Engineer: An arginine sits on a helix at this site, amid hydrophobic and acidic neighbours. It belongs to the GHMP kinase C-terminal domain-containing protein of Xanthomonas arboricola pv. pruni.

The target sequence is: MQSMTIEQLRAANVAGGVAGVTLKGSGGAFLVQIATRSGAQAVLAKARSVEPRRFGNPASAFNVLRDIEGRQGFV

The starting nanobody is: QVQLQESGGGLVQPGGSLRLSCAASGSISSISARGWYRQAPGKQREPVAISLSSSIRAYAEPVKGRFTISRDNAQNKVYLQMNSLKPEDTAVYYCWLRPRGRSDGSWGQGTQVTVSS

Co-folded model of the target and the binder:
């Protein structure tokens, strides 16, 4: 399974290349799995890394996903 | 203060469908995130689905392909269409909303979904 940083996910989303996102439980933590339109699967990684980013609770994962879409009205 | 009320739960046979609704009221200018969580007896509350203010929707692996989150922004409602229900989907389902500009969200009281033959 490939990895994808938040910056790569944002770029893929802008390009229309994200088919779906799955919040997957793993060893007491949560991972964010991304499916691309090409059919590839990737896991959200830490910045400048291939290491999967682990979330201790779903709200933290949701906050990261929201930031991909930007914060309209906050700037 | 946002108040949430879920509806649409009930008893259903395996393979059946239910549609959950969540109505939001109170001081809401806009919603930045919406979601459904569930908690089975003796287990931790777990995420089911979220819908962001854009087109991104995320699902927990066990429900992917069977559940669909949707929304009605004009009425401040969020829905969860649940198809192909299994006994392991039995849980109390909670709606969750986060208003724009807030770091926290609000929870509903929950609606029971029981899948049993």
């Amino acid at each position: 399974m490939q990895s994808m940083t938040i910056e790569q996910l944002r770029a893929a989303n802008v390009a229309g290349g994200v088919a779906g996102v799955t919040l997957k439980g793993s060893g007491g933590a949560f991972l964010v799995q991304i499916a691309t339109r090409s059919g590839a699967q990737a896991v959200l990684a830490k910045a400048r890394s291939v290491e999967p980013r682990r979330f201790g609770n779903p709200a933290s994962a949701f906050n990261v996903l929201r930031d991909i879409e930007g914060r309209q009205g906050f700037v | 203060q946002v108040q949430l009320q879920e509806s649409g739960g009930g008893l259903v046979q395996p393979g059946g469908s239910l549609r959950l609704s969540c109505a939001a009221s109170g001081s809401i200018s806009s919603i930045s995130a919406r979601g459904w969580y569930r908690q089975a007896p003796g287990k931790q509350r777990e995420p089911v689905a979220i819908s962001l203010s854009s087109s991104i929707r995320a699902y927990a692996e066990p429900v992917k392909g069977r559940f669909t989150i949707s929304r009605d922004n004009a009425q401040n409602k969020v829905y969860l269409q649940m198809n192909s229900l299994k006994p392991e989907d039995t849980a109390v389902y909670y709606c969750w909303l986060r208003p724009r500009g807030r770091s926290d969200g609000s929870w509903g009281q929950g609606t029971q979904v029981t899948v049993s033959s």

Analyst: Every structure and outcome here is a computational prediction, and none comes from an assay. Numbering runs sequentially along each chain, not by an antibody scheme. The starting nanobody has no reliable pose.

Engineer: What does I50L/R102M do, in the binder's CDR2 and CDR3?

Analyst: It ranks higher and becomes the baseline. A pose emerges with Leu50 against target Phe62, while Met102 finds no lasting partner. Leucine's shape may suit that aromatic ring, but neither substitution is tested alone.

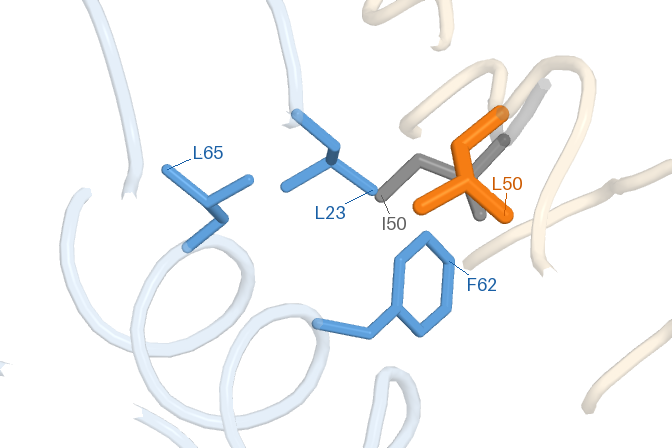
I50L near target Leu23, Phe62 and Leu65, with the old side chain gray, the new orange and the target blue. Dashes in these pictures mark polar contacts in a single prediction; the text counts only contacts that most of the models share.

Engineer: And Y59R/R98Y?

Analyst: That candidate underperforms in silico, and the pose becomes uncertain. Tyr59 in CDR2 had paired backbones with target Val21 and Leu23, a hydrophobic strand that may disfavor arginine. Removing Arg98 from beside the like-charged target Arg66 does not compensate.

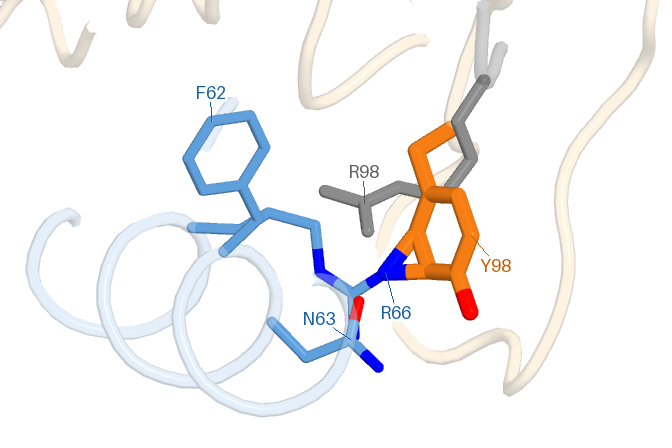
R98Y near target Phe62, Asn63 and Arg66.

Engineer: How about Y59W/R100F?

Analyst: It ties, so the baseline stays. Trp59 preserves the backbone hydrogen bonds. In CDR3, Phe100 extends arginine's contact with target Gln72 to Arg71 and Gly73, without benefit.

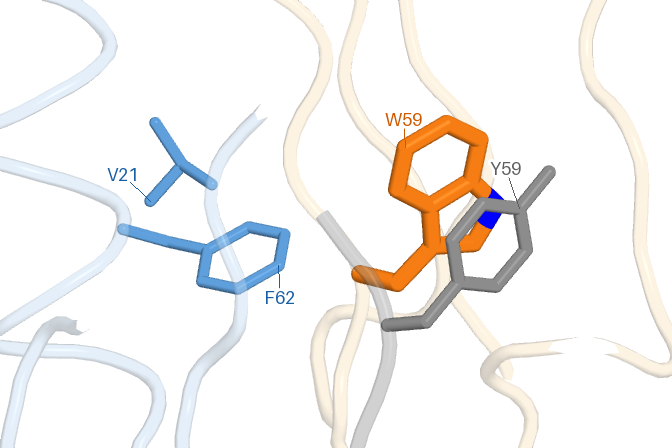
Y59W near target Val21 and Phe62.

Engineer: What comes of I56K/R98Q?

Analyst: It is inferior by the score, with no dependable pose. Ile56 in CDR2 had rested against target Asn13 and Ile68. Burying a charge there could be costly, though Arg98 changes too.

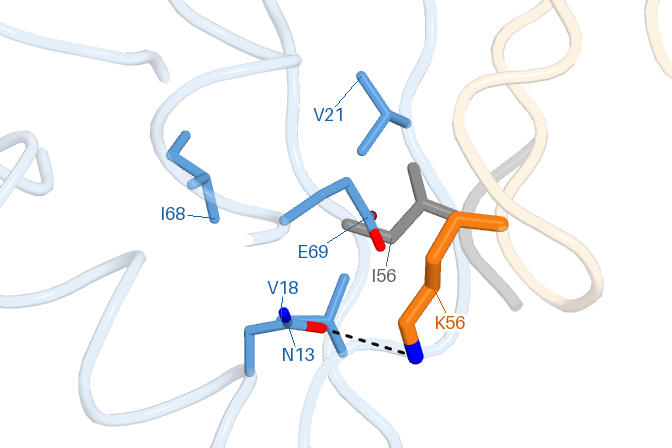
I56K near target Asn13, Val18, Val21 and Ile68.

Engineer: Take R57H/Y59W, both in CDR2.

Analyst: The ranking holds level. His57 still bonds to target Val21, and Trp59 to Val21 and Leu23. These bonds join backbones, which probably explains the tolerance.

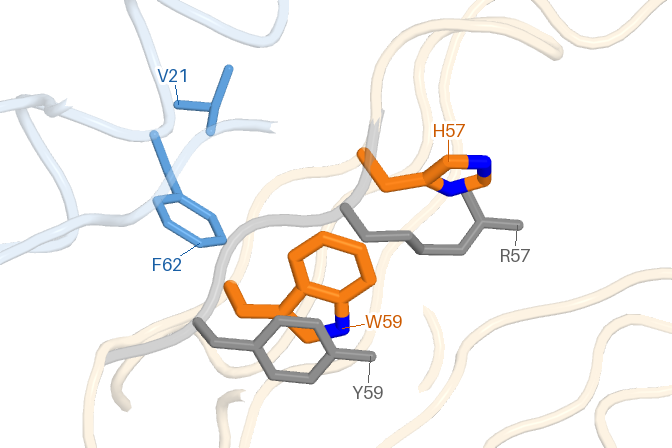
R57H/Y59W near target Val21 and Phe62.

Engineer: Elsewhere in that loop, L52H/S53G?

Analyst: It ranks lower, and no clear pose remains. Leu52 had leaned on target Leu65, and Ser53 had hydrogen-bonded to target Glu69. A more polar ring or a missing hydroxyl could each be responsible.

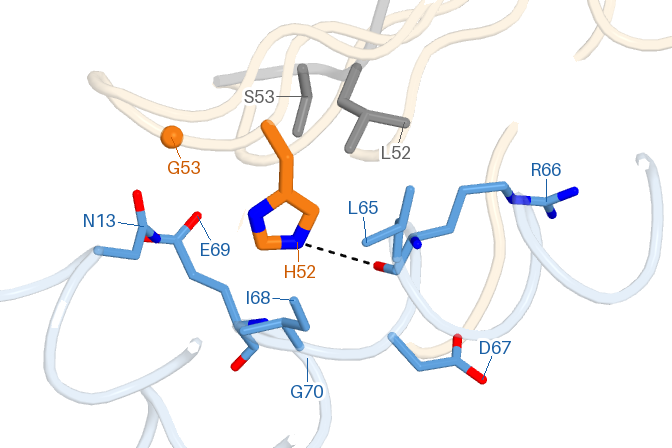
L52H/S53G near target Leu65, Arg66 and Glu69.

Engineer: What about W96Q/R100K in CDR3?

Analyst: The score is about unchanged. Position 96 has no persistent contact either way. Lys100 lets go of target Gln72, while binder Ala33 meets target Arg66. Neither original side chain seems essential in this baseline.

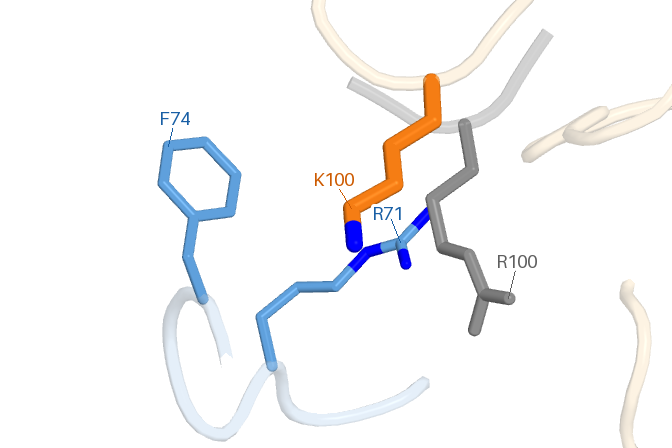
R100K near target Arg71 and Phe74, with the old binder laid onto the new pose.

Engineer: How does R34M/L50I fare?

Analyst: It underperforms in silico and loses its defined pose. Restoring isoleucine, which branches closer to the backbone, may spoil Leu50's fit against target Phe62. Arg34 in CDR1 had no stable target contact, but could matter indirectly.

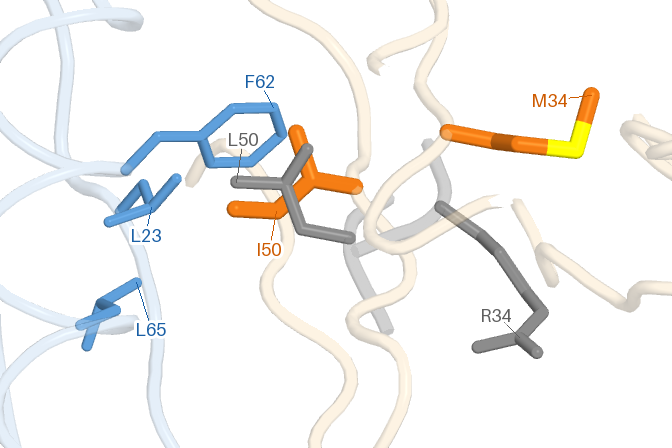
R34M/L50I near target Leu23, Phe62 and Leu65.

Engineer: And I56R/A58M?

Analyst: This candidate ranks lower, with an unresolved pose. Ile56 had touched target Asn13 and Ile68, and Ala58 target Val21. A positive charge at 56 again accompanies a loss, although methionine may also crowd alanine's space.

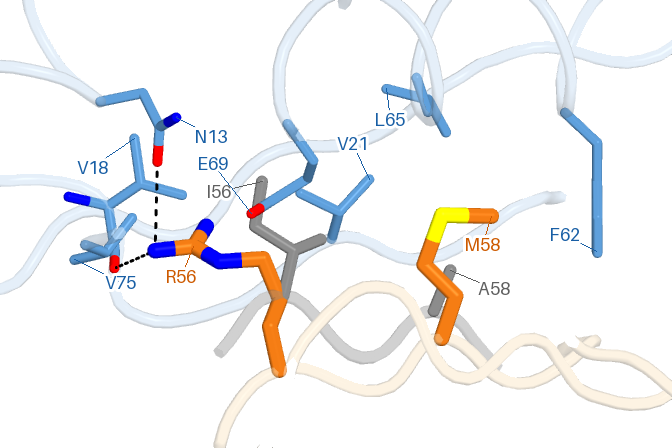
I56R/A58M near target Asn13, Val21, Phe62 and Leu65.

Engineer: What does R98K do alone?

Analyst: It draws level with the baseline. Arg98 had sat near target Arg66, whereas lysine keeps the charge and only grazes target Gly70. Neither appears to anchor this pose.

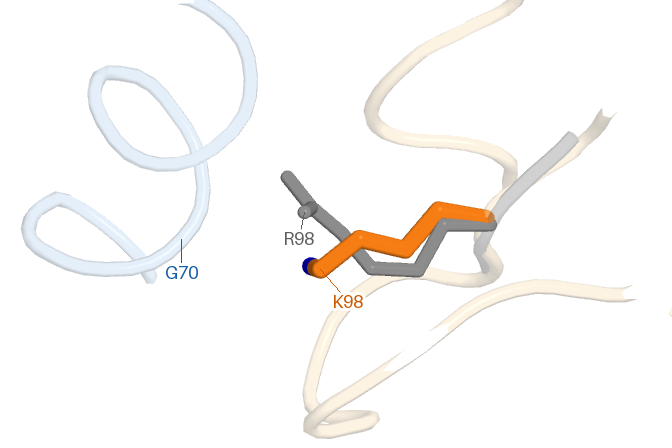
R98K near target Gly70, with the old binder laid onto the new pose.

Engineer: What happens with S54G/Y59F in CDR2?

Analyst: It is far superior by the score and becomes the baseline. Gly54 gives up serine's side-chain bond to target Glu69 but keeps the backbone one. Phe59 stays paired with target Val21 and Leu23. Binder Ser55 gains hydrogen bonds to target Ala12 and Asn13. Glycine may let the loop settle, or phenylalanine may better suit hydrophobic surroundings; their effects cannot be separated.

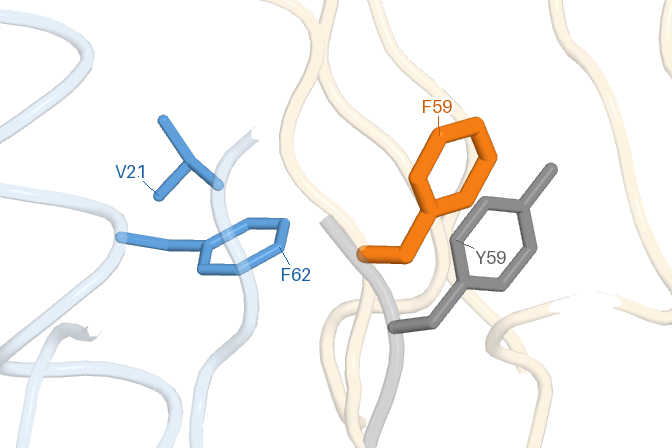
Y59F near target Val21 and Phe62.

Engineer: And I56F on that background?

Analyst: It outperforms in silico and is carried forward. Isoleucine had contacted target Leu9, Asn13, Val18 and Val21. Phenylalanine leaves Leu9 but reaches Leu65 and Ile68, plausibly filling the hollow between strand and helix. Binder Leu52 gains target Arg66, and Ser53 bonds to target Phe74's backbone, though some hydrogen bonds from binder positions 54 to 56 disappear.

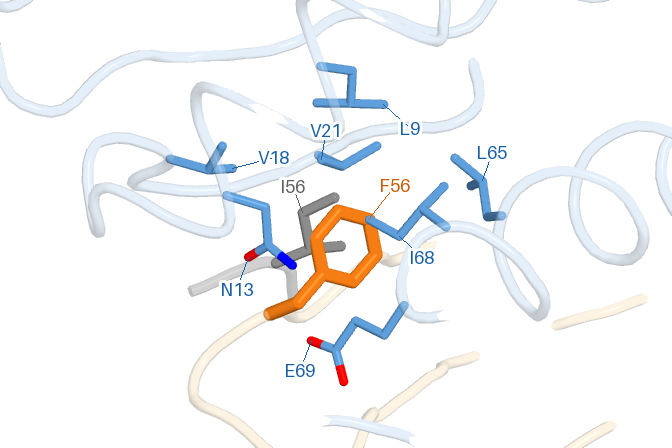
I56F near target Asn13, Val18, Val21, Leu65 and Ile68.

Engineer: Where does L50Y/L52D land?

Analyst: It ranks far lower, without a credible pose. Leu50 had covered target Phe62, Leu65 and Arg66, and Leu52 target Arg66, Ile68 and Glu69. Tyrosine may be too bulky, and aspartate may be repelled by Glu69.

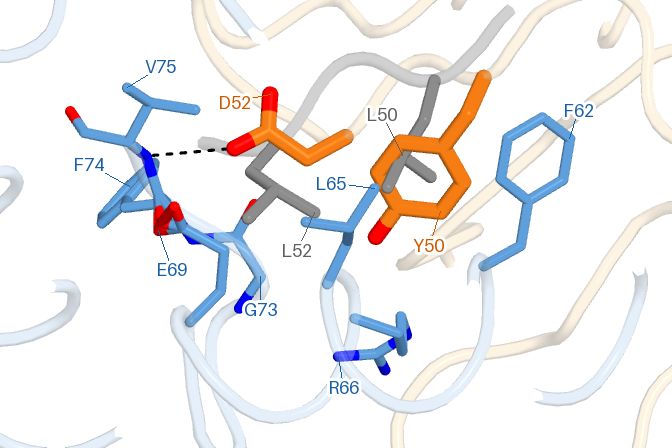
L50Y/L52D near target Phe62, Leu65, Arg66 and Glu69.

Engineer: What about F56L/G101P?

Analyst: It matches the baseline, which stays. Leu56 remains in the hydrophobic hollow, trading target Leu65 and Ile68 for Leu9. Pro101 in CDR3 retains glycine's backbone bond with target Arg71 and adds contact with Gly70. The substitutions could be harmless or could offset each other.

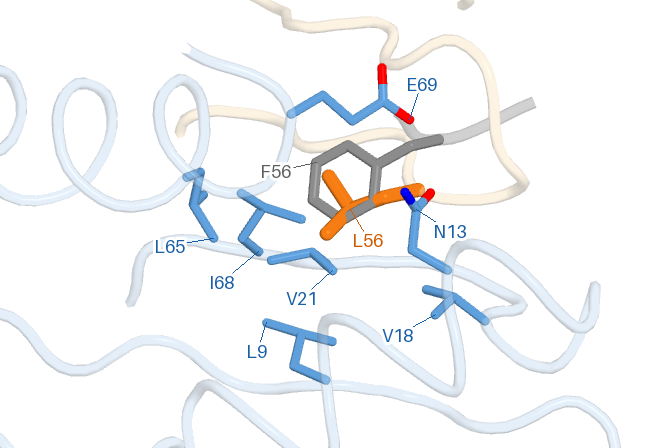
F56L near target Leu9, Val21, Leu65 and Ile68.

Engineer: And R57K?

Analyst: The rank scarcely moves. Lysine keeps the backbone bond with target Val21, again suggesting that the main chain does the work here.

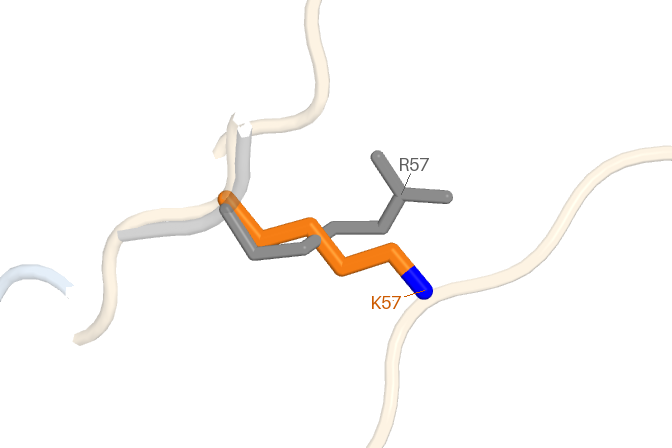
R57K, with no target residue close enough to draw.

Engineer: How does R98N compare?

Analyst: It is far inferior by the score. In this baseline, Arg98 forms a salt bridge with target Asp67 and bonds to target Arg66's backbone. Short, neutral asparagine merely brushes Arg66. Binder Tyr37 and Ser53 also lose hydrogen bonds, so arginine seems to steady the wider interface.

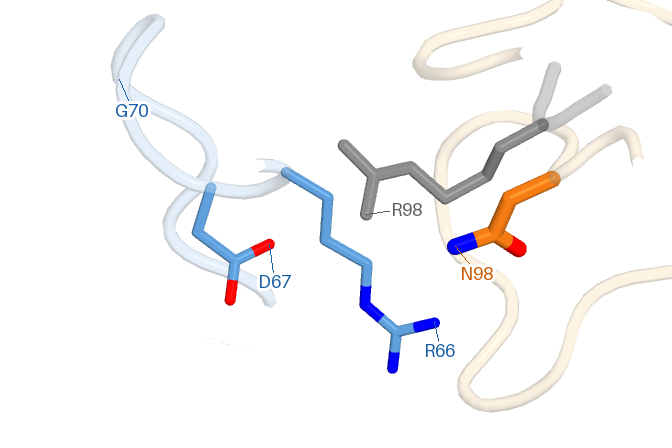
R98N near target Arg66, Asp67 and Gly70.

Engineer: What of S55T/F56L?

Analyst: It ranks lower. Ser55 had only skimmed target Arg37, and threonine holds no contact. Leu56 keeps target Asn13, Val21 and Ile68 but loses Val18 and Leu65. Since leucine was tolerated alongside Pro101, its effect may depend on context, or threonine may strain the loop.

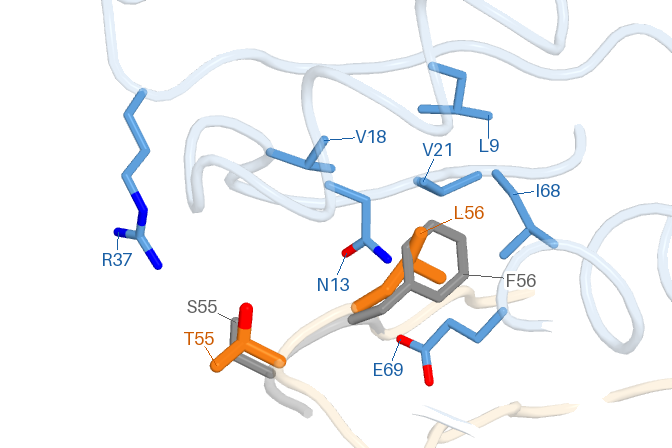
S55T/F56L near target Asn13, Val21, Arg37 and Ile68.

Engineer: And R98W/G101A?

Analyst: That candidate underperforms heavily in silico. Trp98 lies against target Ala59, Asn63 and Arg66 but cannot supply the salt bridge to Asp67. Ala101 loses the backbone bond with target Arg71. The new packing apparently cannot replace those polar links.

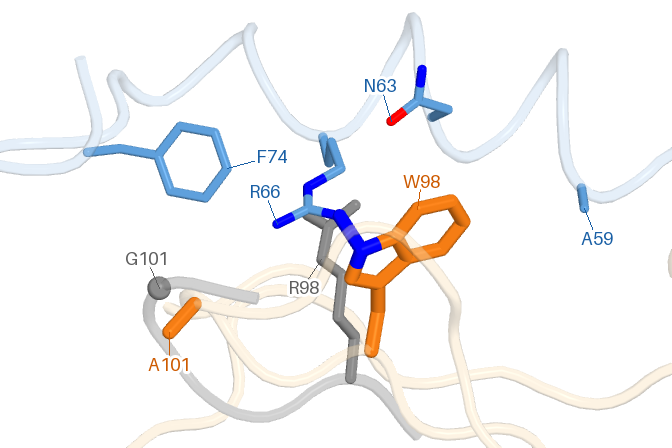
R98W/G101A near target Ala59, Asn63, Arg66 and Phe74, with the old binder laid onto the new pose.

Engineer: How about R98H/G101Y?

Analyst: It ranks much lower, and the pose shifts. His98 rests on target Arg66 without bridging to Asp67, while Tyr101 parts from target Arg71. Binder Tyr37 and Leu50 lose their hold on Arg66. Removing Arg98 could be enough to explain this, given the asparagine result.

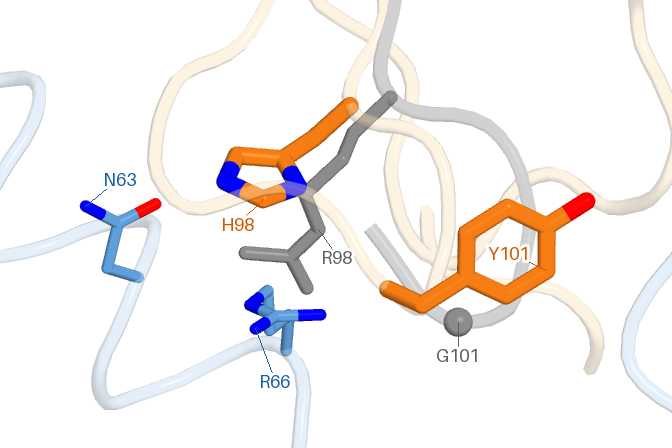
R98H/G101Y near target Asn63 and Arg66, with the old binder laid onto the new pose.

Engineer: Which design comes out best overall?

Analyst: The one carrying I50L/S54G/I56F/Y59F/R102M. It ranks far higher than the start, with a confidently predicted interface.

Its sequence is: QVQLQESGGGLVQPGGSLRLSCAASGSISSISARGWYRQAPGKQREPVALSLSGSFRAFAEPVKGRFTISRDNAQNKVYLQMNSLKPEDTAVYYCWLRPRGMSDGSWGQGTQVTVSS

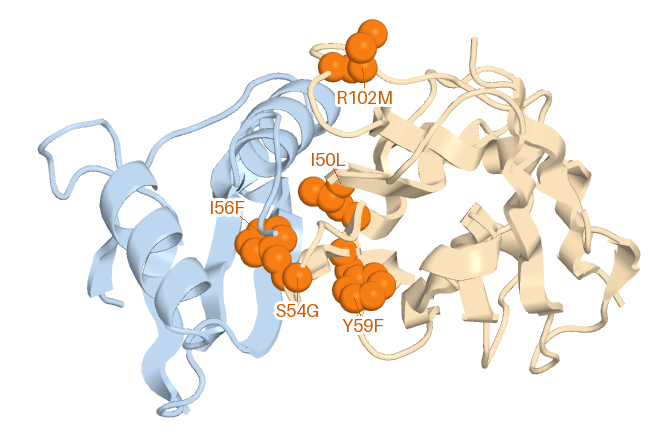
The final complex, with the target pale blue, the binder pale orange and side chains that differ from the start as orange spheres.

Engineer: So what does this target want from a binder?

Analyst: The predictions favor a hydrophobic CDR2. Leucines at 50 and 52 cover the target helix from Phe62 to Glu69, and Phe56 sits among target Val18, Val21, Leu65 and Ile68. Ser53 supplies hydrogen bonds to target Glu69 and Phe74, and Gly54 with Phe59 brings the largest gain.

Binder positions 57, 59 and 61 pair backbones with the target strand at Val21 and Leu23. Position 57 accepts arginine, histidine or lysine, while 59 is best kept aromatic. From the framework, Pro47 adds packing on target Phe62, and Tyr37 bonds to target Arg66. In CDR3, the predictions favor Arg98 for reaching target Asp67, and glycine or proline at 101 for the backbone bond with target Arg71.

They disfavor replacing Arg98 with a neutral residue. On the less certain evidence of paired substitutions, they also disfavor charge at 52, 56 or 59, isoleucine or tyrosine at 50, and bulk at 58.